Mutating a nanobody against the heat shock protein HspQ

The target is HspQ from an Omnitrophica bacterium: MNGKKVSNFKFEVGQIIFHKRYKYRGVIFDRDPACKADESWYQKNQTQPDRKQPWYHVLVHDAAHTTYVAESNLEPDDTGEPVRHPILPRIFKSFVNNRYYHQSMN

The starting nanobody, numbered sequentially rather than by an antibody scheme, is: EVQLVESGGGLVQAGESLRLSCAASGSIIGLSDMGWYRQPPGKQREGVAAIFYRDITEYAESVKGRFAISKANAKNTVYLQMNSLRPEDTAVYYCKVGLDFPPYWGQGTQVTVSS

All structures and changes in binding described here are computed predictions, and none has been checked by measurement.

The first variant combines p.Ile56Asp, p.Phe101Leu and p.Tyr104Phe. In CDR2, Ile56 lies against target Ile87, Arg90 and Ile91. In CDR3, Phe101 meets target Tyr22, Tyr24, Val60 and His65, while Tyr104 grazes target Trp41. The calculation strongly disfavors the variant and finds no reliable binding arrangement. Placing a charge beside the target's isoleucines is one plausible cause.

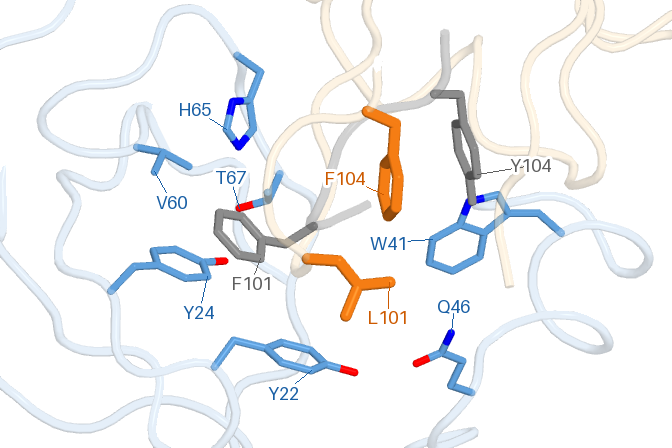
Mutations p.Phe101Leu and p.Tyr104Phe near target Tyr22, Tyr24, Trp41 and His65, with old side chains gray, new ones orange and target residues blue. Only one of the repeated predictions is pictured each time, with dashes for its possible hydrogen bonds; the text counts only contacts that most of the models share.

The starting design next receives p.Phe52Tyr, p.Leu99Ile and p.Pro103Leu. Phe52 touches target Ile87, and Pro103 touches target His65. Leu99 rests on target Trp41 and Tyr68 and forms backbone hydrogen bonds with target Thr66 and Tyr68. By the model, this variant is far less likely to bind. No dependable complex emerges, so contacts cannot identify the cause.

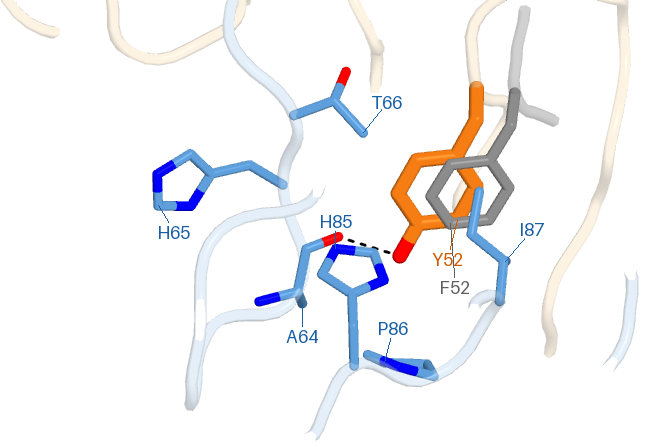
Mutation p.Phe52Tyr near target Ala64, Thr66, His85 and Ile87.

Two CDR2 mutations follow, p.Tyr53His and p.Glu58Tyr. Tyr53 sits against target Phe29, Asp30 and His57, while Glu58 touches target Ile87 and forms a salt bridge with target Arg90. The predicted effect is positive, and the variant becomes the current lead. His53 keeps the same neighbors and adds a hydrogen bond to target Asp30, whereas Tyr58 gives up the salt bridge and only brushes target Pro86 and Ile87. The new bond may help, although neither mutation is tested alone.

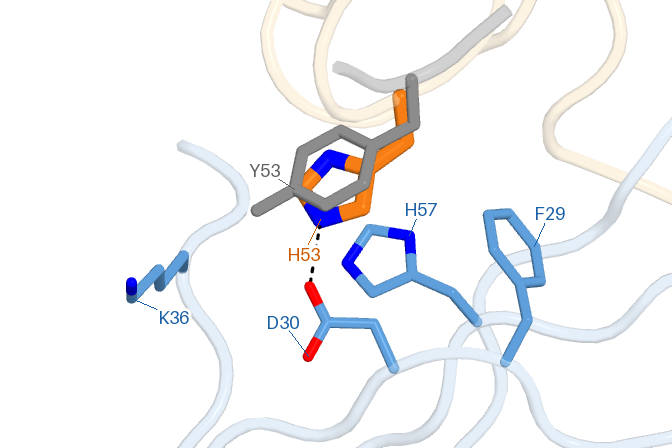
Mutation p.Tyr53His beside target Phe29, Asp30, Lys36 and His57.

To this lead are added p.Leu31Phe, p.Phe52Tyr and p.Asp100Asn. Leu31, in CDR1, contacts target Lys36, Ala37, His57 and Tyr68. Phe52 meets target Thr66, His85 and Ile87, and Asp100 hydrogen-bonds to target Trp41. The variant is far superior by the score, and all three mutations are carried forward. Phe31 lies against target Lys36, Ala37 and Tyr68. Tyr52 gains a hydrogen bond to the backbone of target Ala64, and Asn100 bonds to that of target Tyr68 while touching target Trp41 and Thr67. A larger nonpolar side chain and a neutral amide may suit this aromatic surface, despite contacts lost at binder Ser27 and Ile28.

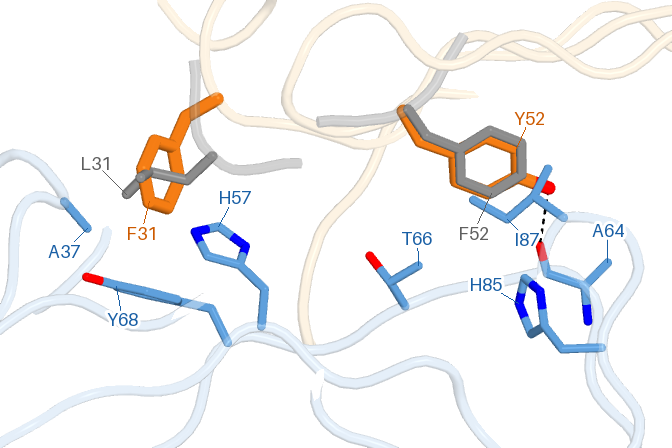
Mutations p.Phe52Tyr and p.Leu31Phe among target Ala37, Ala64, Thr66, Tyr68 and Ile87.

The next variant carries p.Tyr52Phe, p.Gly98Gln and p.Pro102Val. Tyr52 holds the bond to target Ala64, while Gly98 and Pro102 make no lasting contact. These mutations are predicted to stabilize the complex, and the variant becomes the current lead. Phe52 stays against target Thr66 and Ile87, so its hydroxyl appears dispensable. Gln98 reaches target His65, and Val102 has no steady partner. Binder Val2 now meets target Lys44, and binder Ser27 engages target Asp38 and Ser40, suggesting that some benefit comes from a shift in how the loops sit.

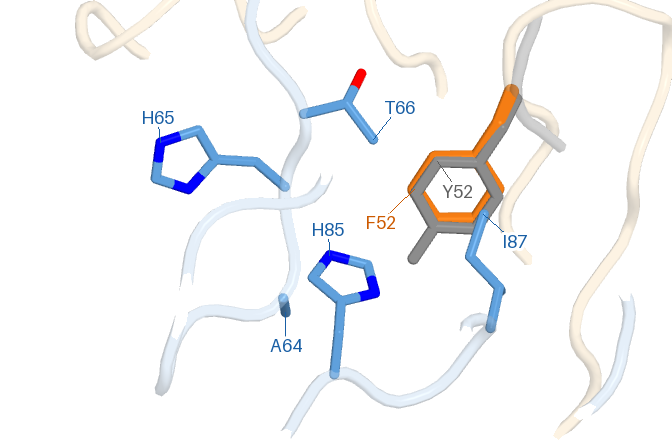
Mutation p.Tyr52Phe near target Ala64, Thr66, His85 and Ile87.

Consider now p.Ser32Thr, p.Asp33Gln and p.Tyr58Asp. Ser32 hydrogen-bonds to target Trp41, and Tyr58 rests on target Pro86 and Ile87. Asp33 touches target His65 and bonds to both the side chain and backbone of target Thr66. The predicted effect is strongly negative. Thr32 bonds to target Thr66 and Asp58 pairs with target Arg90, but Gln33 only skims target Ala64 and His65. The longer side chain probably cannot reproduce the close hydrogen bonding of aspartate.

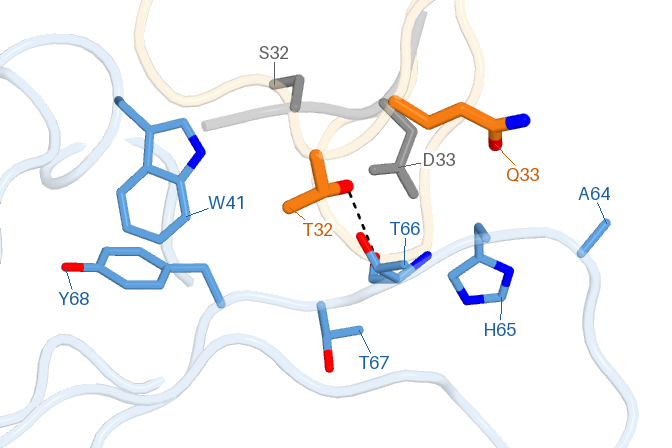
Mutations p.Ser32Thr and p.Asp33Gln near target Trp41, His65, Thr66 and Tyr68.

Another variant of the same lead combines p.Ser27Asp, p.Asp33Trp and p.Leu99Phe. Ser27 touches target Asp38 and bonds through its backbone to target Ser40, Asp33 grips target Thr66, and Leu99 contacts target Trp41 and Lys44. The variant is far inferior by the score, with no convincing placement on the target. Tryptophan may be too bulky at position 33, and Asp27 could repel target Asp38.

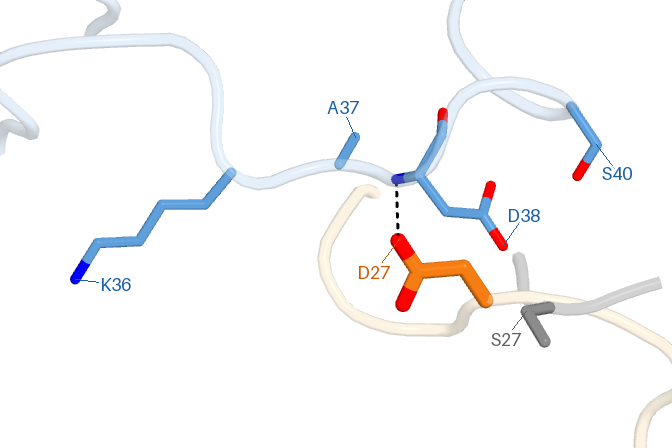
Mutation p.Ser27Asp near target Lys36, Ala37, Asp38 and Ser40.

The pair p.Asp33Tyr and p.Phe52Asn alters two neighbors of target Thr66: Asp33 hydrogen-bonds to it, and Phe52 lies against it and target Ile87. The calculation heavily disfavors the pair and leaves the binding arrangement uncertain. Losing either the short polar side chain or the ring's hydrophobic contact could be responsible.

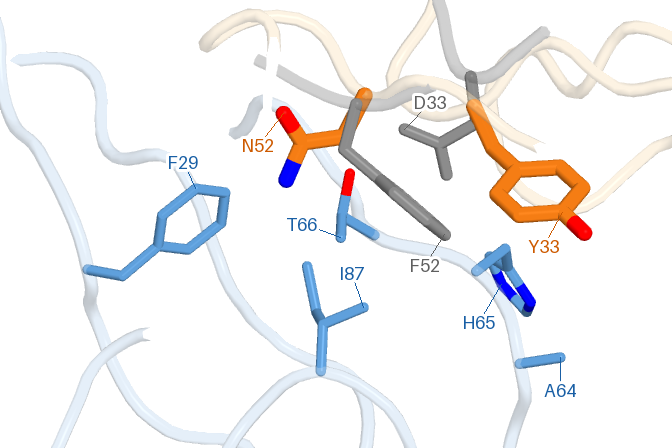
Mutations p.Asp33Tyr and p.Phe52Asn near target His65, Thr66 and Ile87, with the variant superimposed on the earlier design's pose.

Smaller side chains are introduced by p.Phe31Val and p.Leu99Ala. Phe31 contacts target Lys36, Ala37, Trp41, His57 and Tyr68, while Leu99 touches target Trp41 and Lys44. The predicted effect is about neutral, and the lead is retained. Val31 keeps those neighbors except target Lys36, and Ala99 makes only faint contact with target Trp41. Neither position seems to require its full bulk.

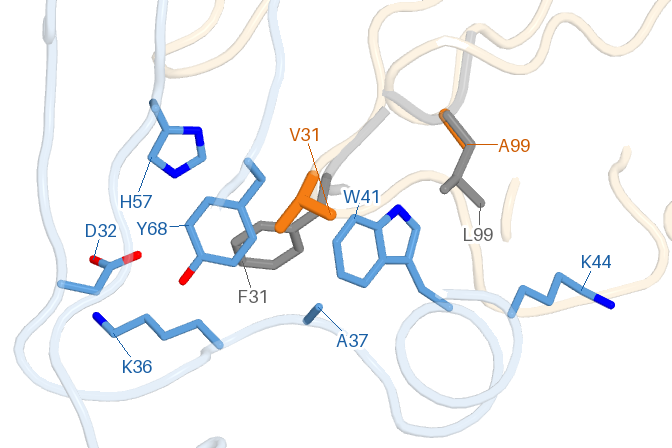
Mutations p.Phe31Val and p.Leu99Ala around target Ala37, Trp41, Lys44 and Tyr68.

The following variant contains p.Phe31Met, p.His53Tyr and p.Tyr58Asp. Phe31 occupies the patch around target Trp41 and Tyr68, His53 hydrogen-bonds to target Asp30 and His57, and Tyr58 covers target Pro86 and Ile87. By the model, it is about as likely to bind as the lead, which stays. Met31 meets the same neighbors, Tyr53 bonds to target Lys36 instead, and Asp58 forms a salt bridge with target Arg90. These exchanges may roughly balance.

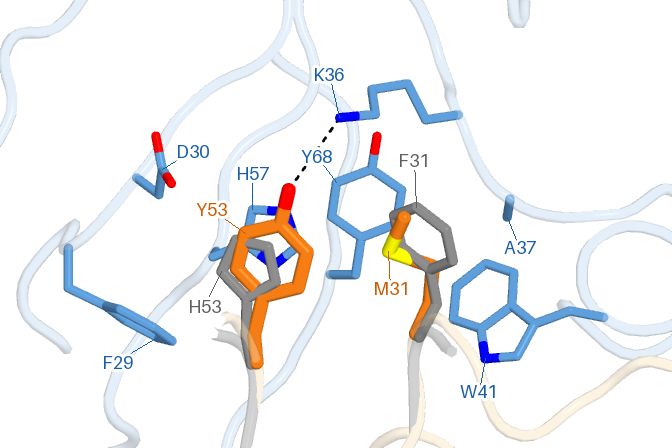
Mutations p.Phe31Met and p.His53Tyr among target Phe29, Asp30, Lys36, Trp41 and Tyr68.

Next come p.Ile28Glu, p.Phe31Ile and p.Tyr58Asp. Ile28 and Phe31 both touch target Trp41, and Tyr58 rests on target Pro86 and Ile87. The variant is comparable by the score and does not replace the lead. Glu28 approaches the like charge of target Asp38 but makes a backbone hydrogen bond to target Ser40. Ile31 retains target Trp41, His57 and Tyr68, and Asp58 again pairs with target Arg90. Its presence in these neutral variants suggests that Asp58 does not explain the earlier loss alongside Thr32 and Gln33.

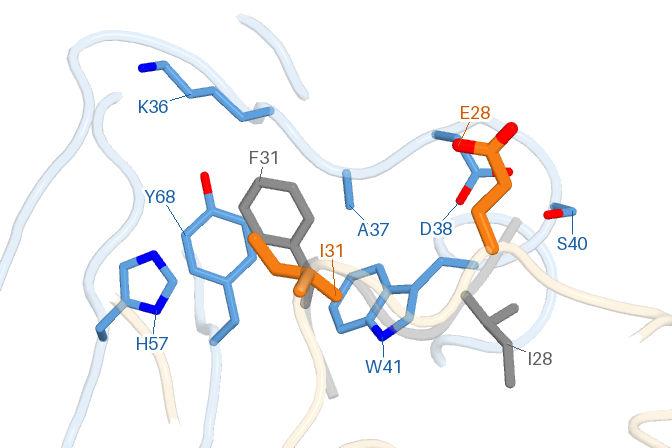
Mutations p.Phe31Ile and p.Ile28Glu near target Asp38, Ser40, Trp41 and Tyr68.

The lead is then given p.Gly26Ser, p.Asp33Arg and p.Asn100Tyr. Gly26 grazes target Ser40, Asp33 bonds to target Thr66, and Asn100 bonds to the backbone of target Tyr68. The combination is predicted to destabilize the complex greatly, and no trustworthy structure results. Large side chains replace short hydrogen-bonding ones at positions 33 and 100, and either may fit poorly.

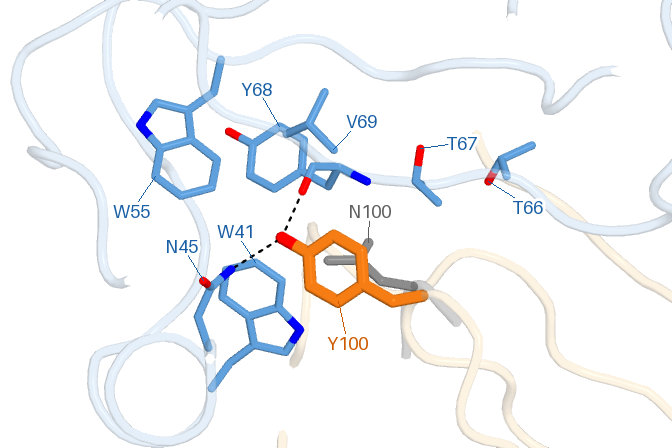
Mutation p.Asn100Tyr near target Trp41, Asn45, Thr67 and Tyr68.

A related set is p.Phe31Leu, p.Asp33Arg and p.Leu99Glu. Phe31 and Leu99 both contact target Trp41, while Asp33 holds target Thr66. This variant is much less likely to bind, by the model. Leu31 touches only target Ala37 and Tyr68, and Arg33 abandons target Thr66 for the backbone of target Ala64. A new salt bridge between Glu99 and target Lys44 apparently cannot compensate.

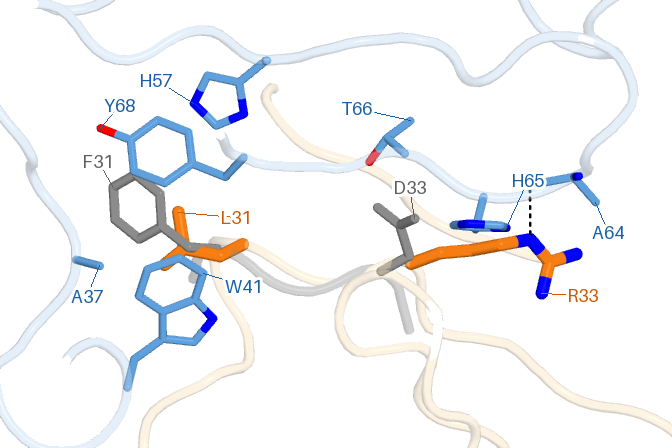
Mutations p.Phe31Leu and p.Asp33Arg near target Ala37, Ala64, Thr66 and Tyr68.

Another variant carries p.Gly26Phe, p.Ser27Asn and p.Arg54Lys. Gly26 and Ser27 lie by target Ser40, Ser27 also touches target Asp38, and Arg54 forms a salt bridge with target Asp30. The calculation shows no clear preference, so the lead stands. Phe26 reaches target Lys44, Asn27 adds a hydrogen bond to target Asp38, and Lys54 preserves the salt bridge. Either positive side chain seems adequate at position 54.

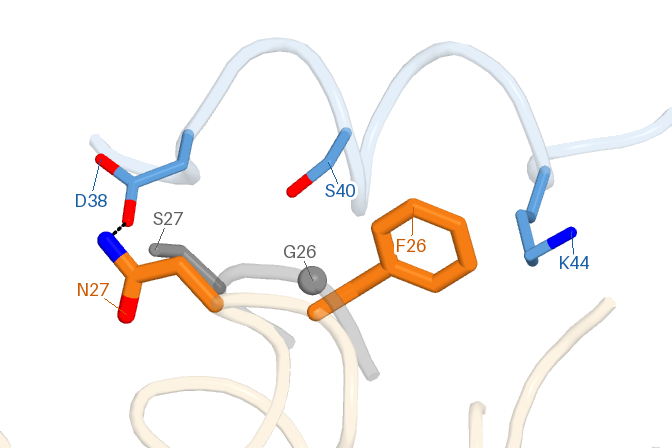
Mutations p.Ser27Asn and p.Gly26Phe beside target Asp38, Ser40 and Lys44.

Now take p.Ser27Leu, p.Ile56Asp and p.Tyr58Leu. Ser27 engages target Asp38 and Ser40, Ile56 contacts target Phe29, Ile87 and Ile91, and Tyr58 touches target Pro86 and Ile87. The predicted effect is large and negative. Leu27 shifts to target Trp41, Leu58 keeps the tyrosine's neighbors, and Asp56 retains only target Ile91. As in the first variant, a carboxylate probably suits this hydrophobic patch poorly.

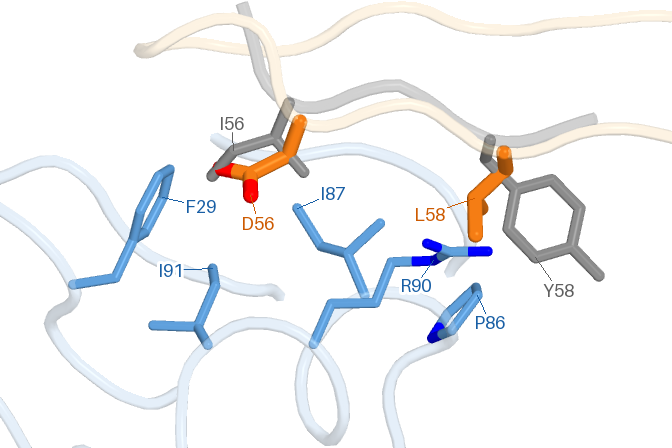
Mutations p.Ile56Asp and p.Tyr58Leu near target Phe29, Pro86, Ile87 and Ile91.

The mutations p.Phe31Met and p.Phe101Gln replace two aromatic rings. Phe31 lies in the patch around target Trp41, and Phe101 meets target Tyr24, His65 and Thr67. Predicted stability is essentially unchanged, and the lead is kept. Met31 preserves most of its neighbors, while Gln101 touches target Tyr22 instead. The ring at position 101 therefore appears replaceable.

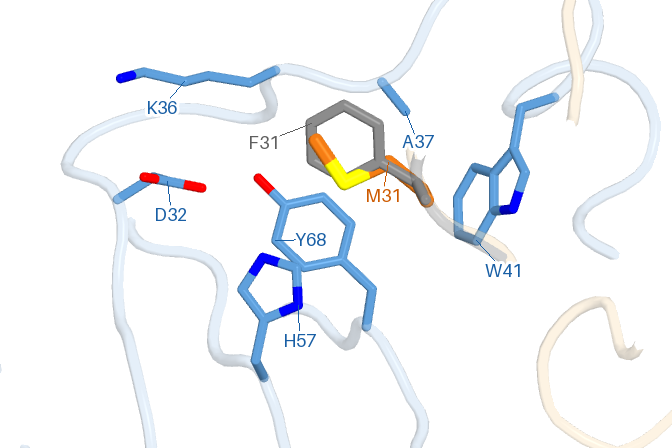
Mutation p.Phe31Met among target Lys36, Ala37, Trp41 and Tyr68.

A further variant joins p.Phe31Leu, p.Leu99Phe and p.Asn100Asp. All three original residues touch target Trp41, and Asn100 also bonds to the backbone of target Tyr68. The variant is inferior by the score. Phe99 keeps the leucine's contacts and Asp100 keeps the backbone bond, but Leu31 and Asp100 both lose target Trp41, which may explain the decline.

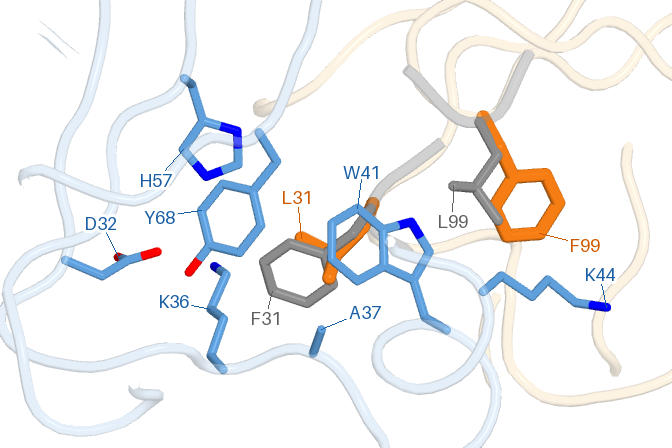
Mutations p.Phe31Leu and p.Leu99Phe near target Ala37, Trp41, Lys44 and Tyr68.

The mutations p.Phe31Leu and p.Asn100Asp are also combined with p.His53Tyr. Phe31 and Asn100 contact target Trp41, and His53 bonds to target Asp30 and His57. The calculation disfavors this variant. Tyr53 bonds to target Lys36, as it does in an earlier neutral variant, while Leu31 and Asp100 again miss target Trp41. That shared pair is the likelier cause, though its members cannot be separated. Size alone is no explanation at position 31, where the smaller valine is tolerated.

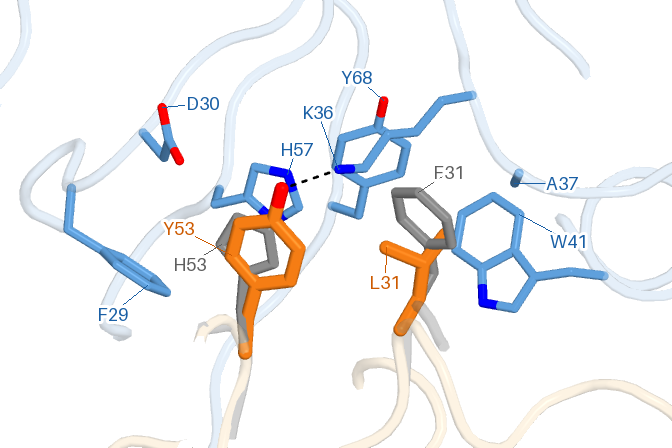
Mutations p.Phe31Leu and p.His53Tyr near target Asp30, Lys36, Trp41 and Tyr68.

The best design overall is thus the fifth variant, which differs from the start by p.Leu31Phe, p.Tyr53His, p.Glu58Tyr, p.Gly98Gln, p.Asp100Asn and p.Pro102Val. Its interface is modelled with confidence, and it is predicted to be far more likely to bind than the starting nanobody.

Its sequence is: EVQLVESGGGLVQAGESLRLSCAASGSIIGFSDMGWYRQPPGKQREGVAAIFHRDITYYAESVKGRFAISKANAKNTVYLQMNSLRPEDTAVYYCKVQLNFVPYWGQGTQVTVSS

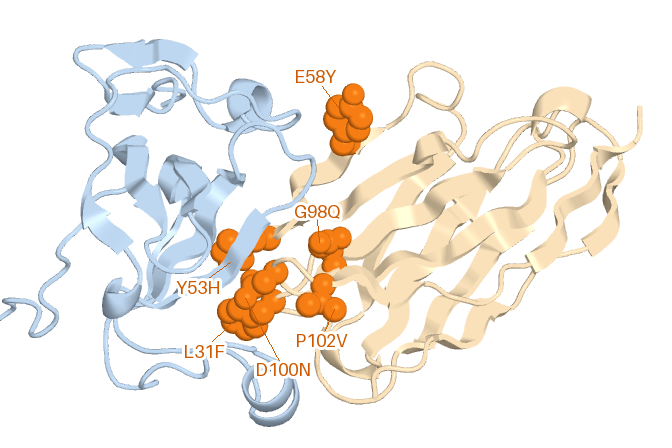
The whole final complex, with the target pale blue, the binder pale orange and side chains that differ from the start as orange spheres.

For HspQ, the predictions favor a binder with Asp33 hydrogen-bonded to target Thr66, and with hydrophobic Phe52 and Ile56 against the surface around target Ile87. They favor a nonpolar residue at binder position 31 that reaches target Trp41 and Tyr68 (phenylalanine, methionine, isoleucine or valine), together with neutral Asn100. Near target Asp30, they support histidine or tyrosine at binder position 53 and a positive charge at 54. Binder positions 58, 99 and 101 appear more permissive. Because mutations are always tested in groups, the cautions are inferences: avoid longer or bulkier residues at binder position 33, aspartate at 56, and Leu31 paired with Asp100.